Biochemist: An exposed leucine sits among alanines and charged side chains on a helical face of our target, a bacterial zinc transporter.

The target sequence is: MSHHDHDDHHHNDGHAHAHSHSHHHDHAPAEMSFPEKMIKLLDHWIKHNDEHAKTYKGWADQARQNHLGRAALLIEEAAAMNLAVNEKFEQARALVDKK

The starting binder, a 94-residue miniprotein, is: SPNLMKAFKALIKIDDEDKVYKAAKKIVKSVSAEEIIPAIEKLLKKMESSGEEKAEYIRRVAFLLAFQLNQKSDGKANKKIKEFFAKLVSFRAS

Co-folded model of the target and the binder:
Amino acid sequence: MSHHDHDDHHHNDGHAHAHSHSHHHDHAPAEMSFPEKMIKLLDHWIKHNDEHAKTYKGWADQARQNHLGRAALLIEEAAAMNLAVNEKFEQARALVDKK
Amino acid sequence: SPNLMKAFKALIKIDDEDKVYKAAKKIVKSVSAEEIIPAIEKLLKKMESSGEEKAEYIRRVAFLLAFQLNQKSDGKANKKIKEFFAKLVSFRAS
Repeated sequence: MSHHDHDDHHHNDGHAHAHSHSHHHDHAPAEMSFPEKMIKLLDHWIKHNDEHAKTYKGWADQARQNHLGRAALLIEEAAAMNLAVNEKFEQARALVDKK
Repeated sequence: SPNLMKAFKALIKIDDEDKVYKAAKKIVKSVSAEEIIPAIEKLLKKMESSGEEKAEYIRRVAFLLAFQLNQKSDGKANKKIKEFFAKLVSFRAS
């Protein structure tokens, strides 16, 4: 069950090279289906946006401690915008994964 | 709760950015998510039915409450907090 008959070695890249011997799916990730690529990209984007939001919140806290409350508020709003963007990415991911 | 909405009304009147931030943080620390989430929903409805200037003051308070609630949940926004942020960052009074 961990490998399928539909597994295929086709790829469009002329630079492909075979691995040694009795197995033969050593192509670069460029041979993932487009939906699989999209899911991976969306997962990476969501993760990075969450990490960026955490960084922004940390610096906004520093800004507040240094009496820069107006700037801190804008940075906090930017962090919240990243989380709102991730809501859209999650919805897109669900639509791609729907098949 | 009546006491929570009364506290929110007091926050809306505060102009000082440091004071309103500290007050919002204190409120969120003192109440459960189960109590504060419905109260933020009521703030959003009041924001949507208010004139431009008042709506902006309400928006700021609702944002700070949602932001502090998100911080309390270890920085990972749950679905409801994400919905609050989407409404608050896209809101336009008119």

Structural biologist: Every structure and outcome we discuss is computed, and none is measured.

Biochemist: Then take the binder swaps Glu17→Met + Val89→Ala. What happens?

Structural biologist: Glu17 lies against target Arg70 and hydrogen-bonds to its backbone, while Val89 touches target Met81. The design comes out behind in the prediction, with no reliable placement on the target. Losing a polar bond or some nonpolar bulk could be responsible.

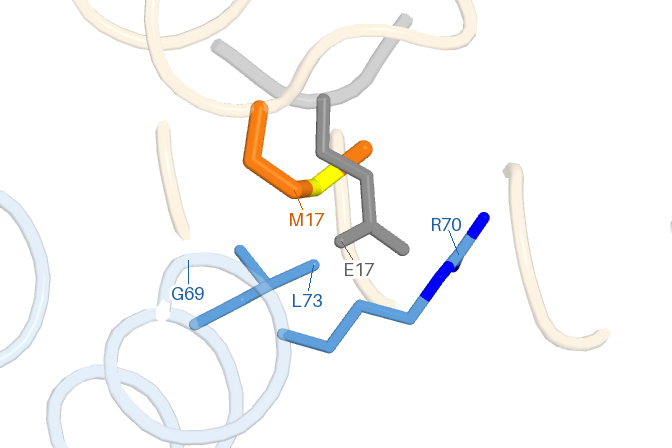
Glu17→Met, with the old side chain gray, the new one orange, and target Gly69, Arg70 and Leu73 blue. Each close-up shows one of several predicted models, with close polar atoms joined by dashes; some don't hold up in repeat predictions, and the text doesn't count them.

Biochemist: And Glu17→Met + Ala77→Lys?

Structural biologist: Glu17 has those same contacts, and Ala77, in a binder loop, grazes the exposed leucine, target Leu83. This pair is also predicted to destabilize the complex. No clear pose emerges, and although Met17 is common to both designs, neither isolates it.

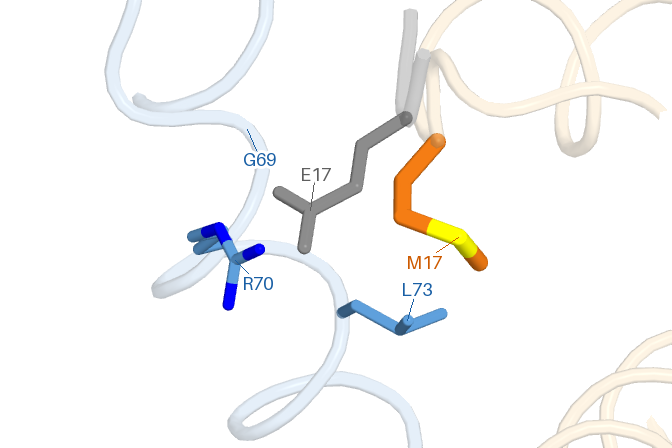
Glu17→Met beside target Gly69, Arg70 and Leu73.

Biochemist: What about Arg60→Trp + Leu64→Tyr in binder helix 4?

Structural biologist: Both originals brush target Leu73, and Leu64 also skims target Arg64 and Glu76. The prediction puts this behind the start. Its docking is uncertain, perhaps because two large rings fit poorly there.

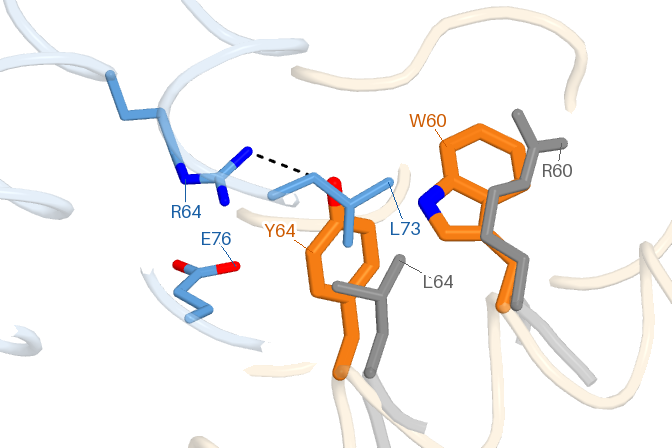
Arg60→Trp + Leu64→Tyr near target Arg64, Leu73 and Glu76.

Biochemist: How does Tyr21→Arg + Leu64→Met fare?

Structural biologist: Tyr21, on binder helix 2, leans on target Arg64, while Leu64 has only those light contacts. The swaps are predicted to destabilize the complex. There is no dependable pose, but one arginine facing another could cause repulsion.

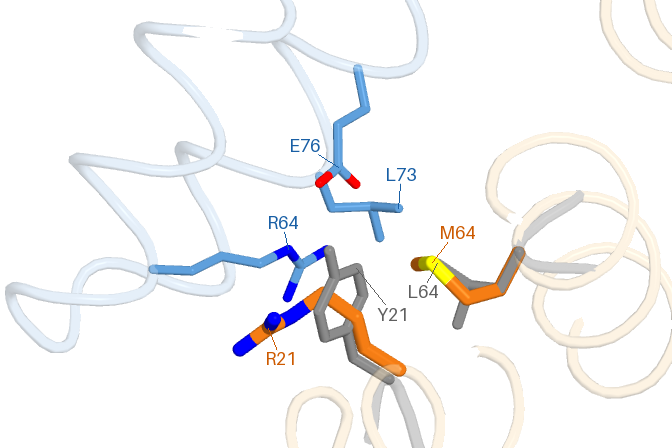
Tyr21→Arg + Leu64→Met laid onto the earlier pose, with target Arg64, Leu73 and Glu76.

Biochemist: And Phe63→Tyr + Glu83→Gly?

Structural biologist: Phe63 nestles among target Leu73, Glu76, Glu77 and Ala80, and binder Glu83 just reaches target Glu87. The design falls behind in the prediction and has no settled placement. Burying a hydroxyl may be costly, or glycine may loosen binder helix 5.

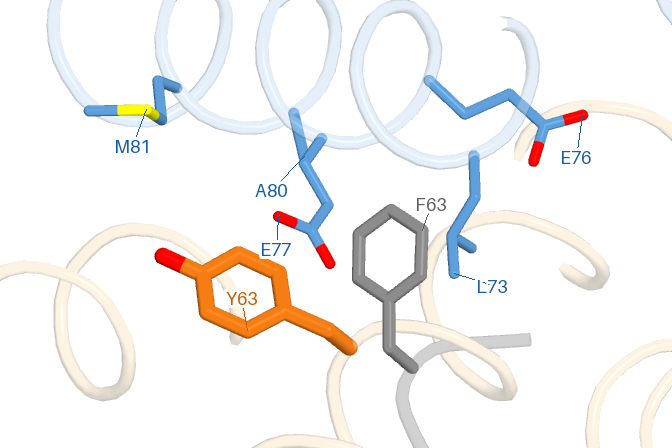
Phe63→Tyr among target Leu73, Glu76, Glu77, Ala80 and Met81.

Biochemist: What of Arg59→Lys + Val89→Ile?

Structural biologist: Arg59 forms a salt bridge with target Glu77, and Val89 meets target Met81. The pair is predicted to destabilize the complex, leaving the pose unresolved. Both swaps preserve chemical character, so reach or shape may matter.

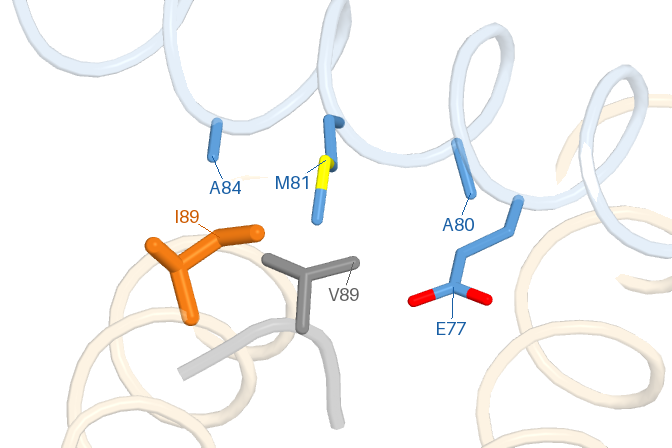
Val89→Ile near target Glu77, Ala80, Met81 and Ala84.

Biochemist: And Arg59→Gly + Phe63→Lys?

Structural biologist: The originals supply that salt bridge and the ring over target Ala80. This comes out behind in the prediction, so the start remains the working design. No trustworthy pose appears, plausibly because a charge pair and nonpolar packing go together.

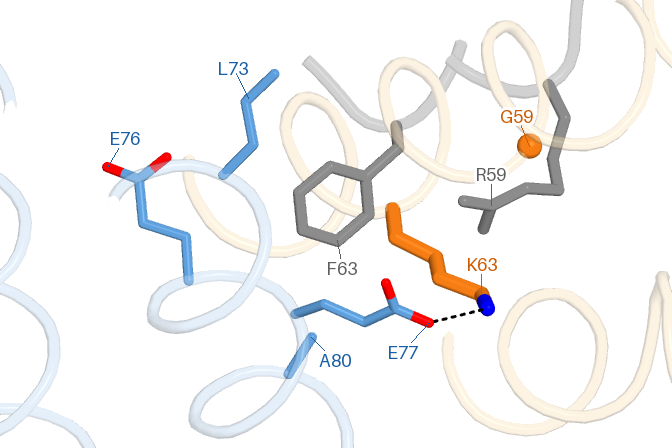
Arg59→Gly + Phe63→Lys with target Leu73, Glu76, Glu77 and Ala80.

Biochemist: What about Phe67→Trp + Asn70→Tyr?

Structural biologist: On binder helix 4, Phe67 rests on target Lys57 and Glu76, while Asn70 grazes target Lys57 and Leu83. The pair is predicted to stabilize the complex and enters the working design. Trp67 keeps the old contacts, adds target Ala79 and Ala80, and hydrogen-bonds to Glu76, while Tyr70 covers Leu83. The small alanines probably leave room for a broad ring, though neither swap can take sole credit.

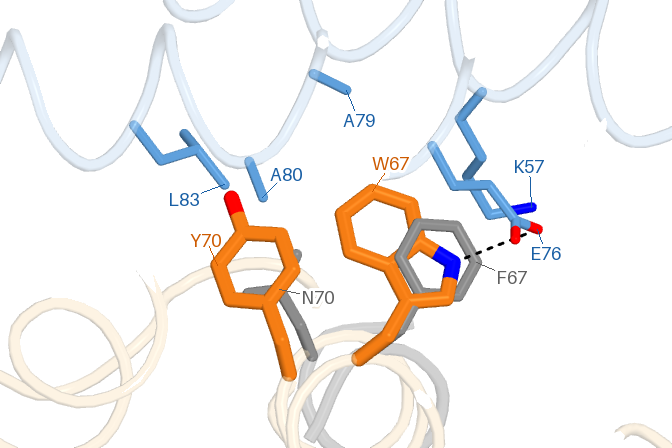
Phe67→Trp + Asn70→Tyr with target Lys57, Glu76, Ala79, Ala80 and Leu83.

Biochemist: And Tyr21→Trp + Leu64→Gln?

Structural biologist: Tyr21 lies on target Arg64, and binder Leu64 now sits against target Leu73. This comes out ahead in the prediction, and both swaps stay. Trp21 still meets Arg64, and both new side chains hydrogen-bond to target Glu76, suggesting that its carboxylate welcomes donors. Binder Asp18 also gains a salt bridge to Arg64, while binder Glu17 stops packing against target Arg70.

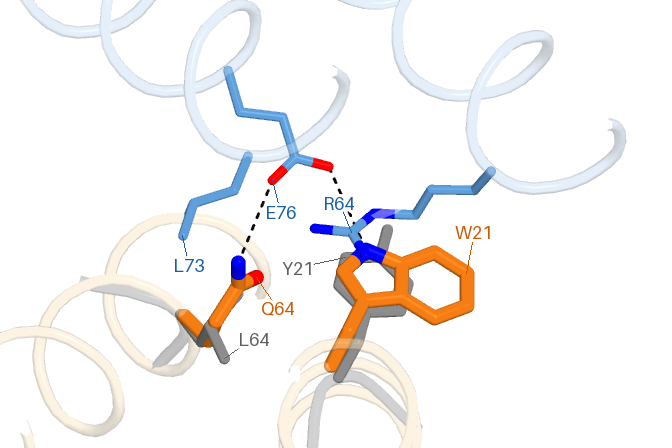
Tyr21→Trp + Leu64→Gln beside target Arg64, Leu73 and Glu76.

Biochemist: How about Gln71→Glu + Lys82→Arg?

Structural biologist: Gln71 contacts target Lys57. Lys82, on binder helix 5, touches target Leu83 and forms a salt bridge with target Glu87. The swaps are predicted to stabilize the complex and are carried forward. Arg82 keeps the bridge and spreads along target Asn86 and Glu90. Binder Trp67 gains packing against target Ala80 and Leu83, and binder Ala77 against Leu83, though Trp21 loses its hydrogen bond. The wider packing may outweigh placing Glu71 near the like charge of target Asp61.

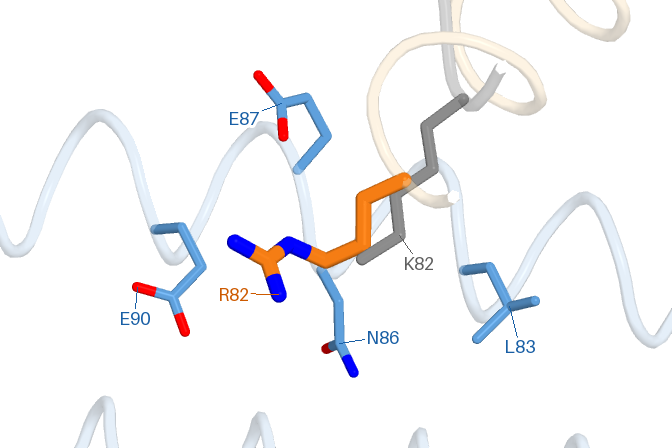
Lys82→Arg along target Leu83, Asn86, Glu87 and Glu90.

Biochemist: And Tyr70→Leu + Glu71→Tyr?

Structural biologist: Tyr70 covers target Leu83, and Glu71 neighbors target Asp61. The prediction puts this far behind the working design. Tyr71 hydrogen-bonds to Asp61 and meets target Lys57, but Leu70 hardly reaches Leu83. Binder Trp67 loses target Ala80 and Leu83, and binder Arg92 loses its salt bridge to target Glu77. Those losses seem to exceed any relief from repulsion.

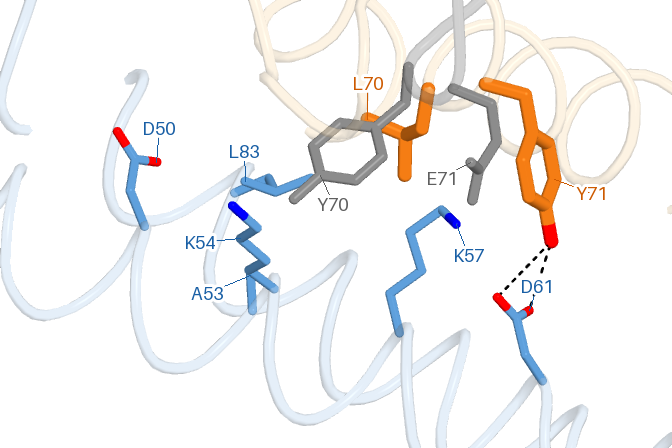
Tyr70→Leu + Glu71→Tyr near target Lys57, Asp61 and Leu83.

Biochemist: What does Trp67→Leu + Phe85→Leu do?

Structural biologist: Trp67 spans target Lys57, Glu76, Ala79, Ala80 and Leu83, and Phe85 shares the last two. The pair is predicted to destabilize the complex greatly. No reliable pose remains, and the leucines are probably too small to replace the rings.

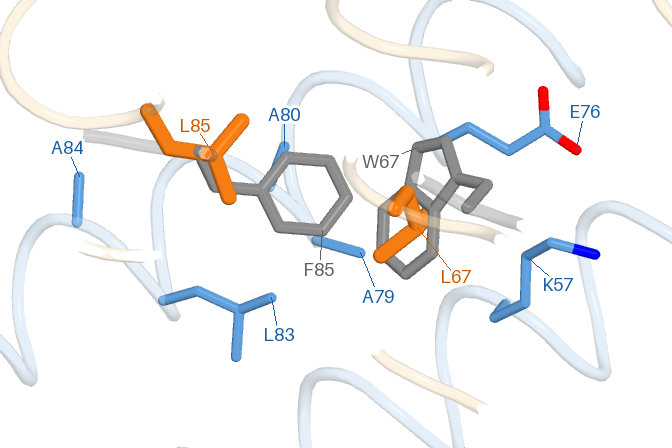
Trp67→Leu + Phe85→Leu with target Lys57, Glu76, Ala80 and Leu83.

Biochemist: And Asp18→Asn + Ile36→Val?

Structural biologist: Asp18 pairs with target Arg64, while Ile36, in binder helix 3, has no consistent target contact. This comes out ahead in the prediction and becomes the working design. Asn18 hydrogen-bonds to Arg64 and the backbone of target Gly69, and fits against Gly69 and target Leu73. An amide can both donate and accept hydrogen bonds, which may suit this spot. Val36 makes no lasting contact, but an indirect contribution is possible.

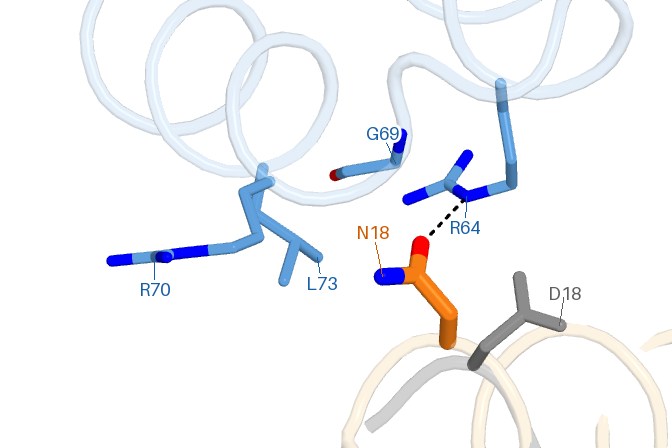
Asp18→Asn beside target Arg64, Gly69, Arg70 and Leu73.

Biochemist: What about Tyr70→Phe + Asp74→Glu?

Structural biologist: Tyr70 rests on target Leu83, and Asp74, in the binder loop, brushes target Lys54. The design lands far behind in the prediction. Phe70 touches both target residues, the Glu74 backbone hydrogen-bonds to Lys54, and binder Arg82 gains a salt bridge to target Asp50. However, binder Asn18 loses target Gly69 and Leu73, so the binder may shift toward one end of the site.

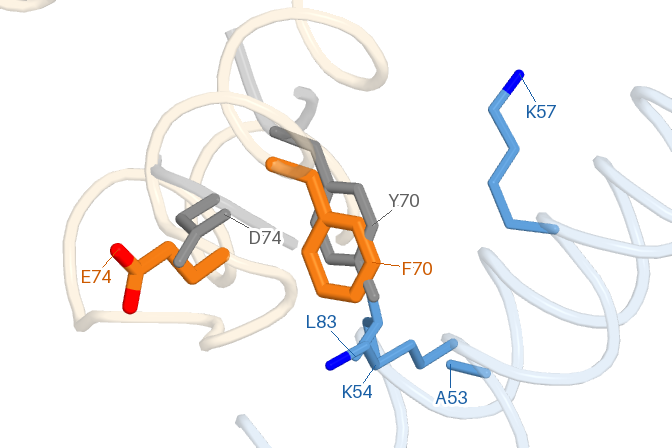
Tyr70→Phe + Asp74→Glu near target Ala53, Lys54, Lys57 and Leu83.

Biochemist: And Gln64→Asn + Ala77→Phe?

Structural biologist: Gln64 hydrogen-bonds to target Glu76, and Ala77 tucks against target Leu83. These swaps are predicted to destabilize the complex severely. Neither new residue holds a contact, perhaps because asparagine is too short and phenylalanine too bulky. Binder Arg82 again gains target Asp50, while binder Asn18 loses its bonds to target Arg64 and Gly69.

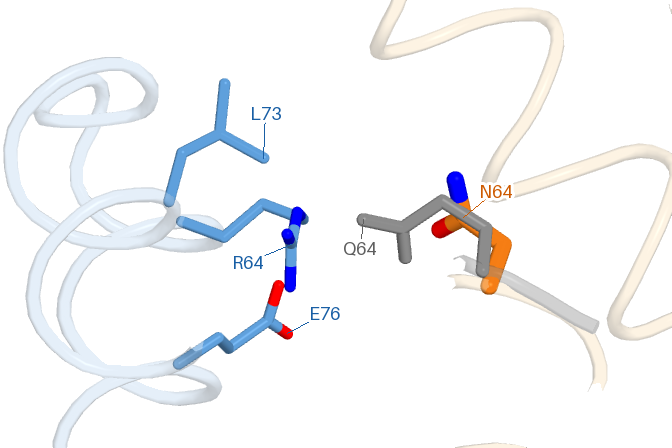
Gln64→Asn with target Arg64, Leu73 and Glu76.

Biochemist: How does Trp67→Leu + Phe85→Leu fare in the present working design?

Structural biologist: Both rings still cover target Ala80 and Leu83. Once more the pair comes out far behind in the prediction. The pose is again undefined, consistent with a need for at least one ring.

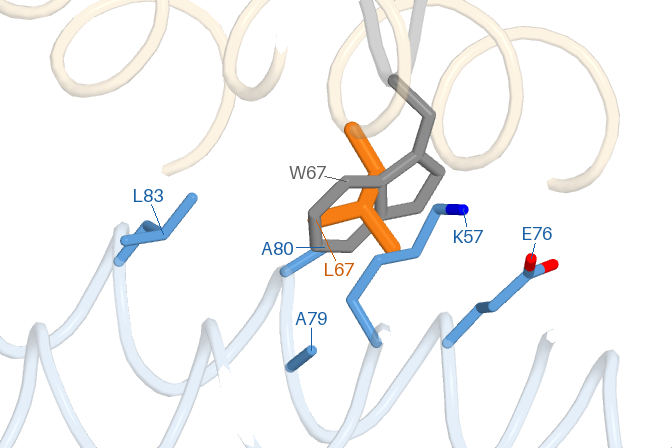
Trp67→Leu beside target Lys57, Glu76, Ala79, Ala80 and Leu83.

Biochemist: And Ala77→Lys + Arg92→Gln?

Structural biologist: Binder Ala77 touches target Leu83, and Arg92 bridges to target Glu77. This is predicted to destabilize the complex sharply, with no credible docking. The lost charge pair, or a long charged chain beside the leucine, could explain it.

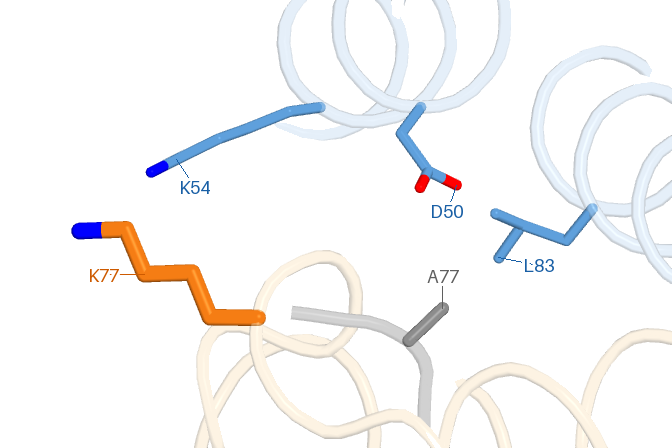
Ala77→Lys laid onto the earlier pose, with target Asp50, Lys54 and Leu83.

Biochemist: What of Phe63→Asn + Arg82→His?

Structural biologist: Phe63 lies across target Glu76, Glu77 and Ala80, and Arg82 along target Asn86, Glu87 and Glu90. The prediction leaves this far behind. His82 hydrogen-bonds to target Asp50 and Glu90 but lacks the salt bridge, and Asn63 merely skims Glu76. Despite some added packing elsewhere, binder Glu17 loses target Leu73 and binder Asn18 loses both hydrogen bonds. The new contacts apparently cannot repay those losses.

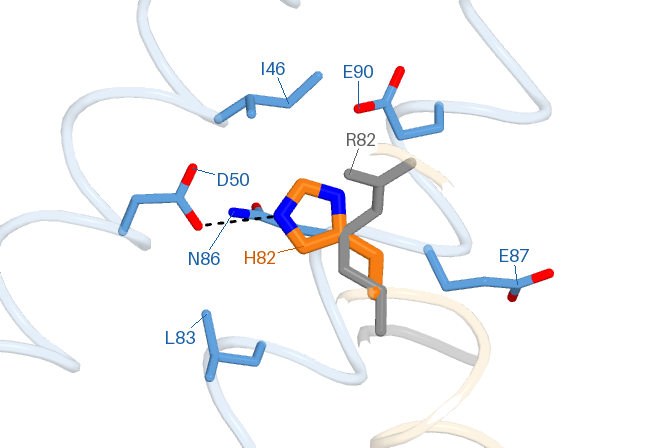
Arg82→His among target Asp50, Leu83, Asn86, Glu87 and Glu90.

Biochemist: Which design is best overall?

Structural biologist: The working design, with Asp18→Asn + Tyr21→Trp + Ile36→Val + Leu64→Gln + Phe67→Trp + Asn70→Tyr + Gln71→Glu + Lys82→Arg. It comes out far ahead of the start in the prediction, with a confidently modelled interface.

Its sequence is: SPNLMKAFKALIKIDDENKVWKAAKKIVKSVSAEEVIPAIEKLLKKMESSGEEKAEYIRRVAFQLAWQLYEKSDGKANKKIREFFAKLVSFRAS

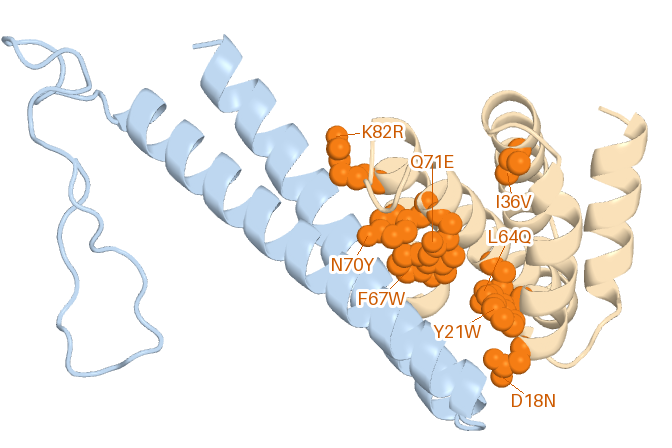
The whole final complex, with the target pale blue, the binder pale orange, and side chains that differ from the start as orange spheres.

Biochemist: So what does this target want from a binder?

Structural biologist: The swaps come in pairs, so individual roles are inferred. The predictions favor aromatic cover over the target helix from Glu76 to Leu83, supplied by binder Phe63, Trp67, Tyr70 and Phe85, with small nonpolar Ala77 and Val89 alongside. Around that core, they favor binder Arg59 and Arg92 for target Glu77, Arg82 for target Glu87, and a donor with the reach of Gln64 for target Glu76. Binder Asn18 and Trp21 hold the end near target Arg64.

They disfavor designs that shrink the central rings, replace those arginines, put bulk at binder position 77, or gain contacts near target Asp50 while giving up those near target Gly69.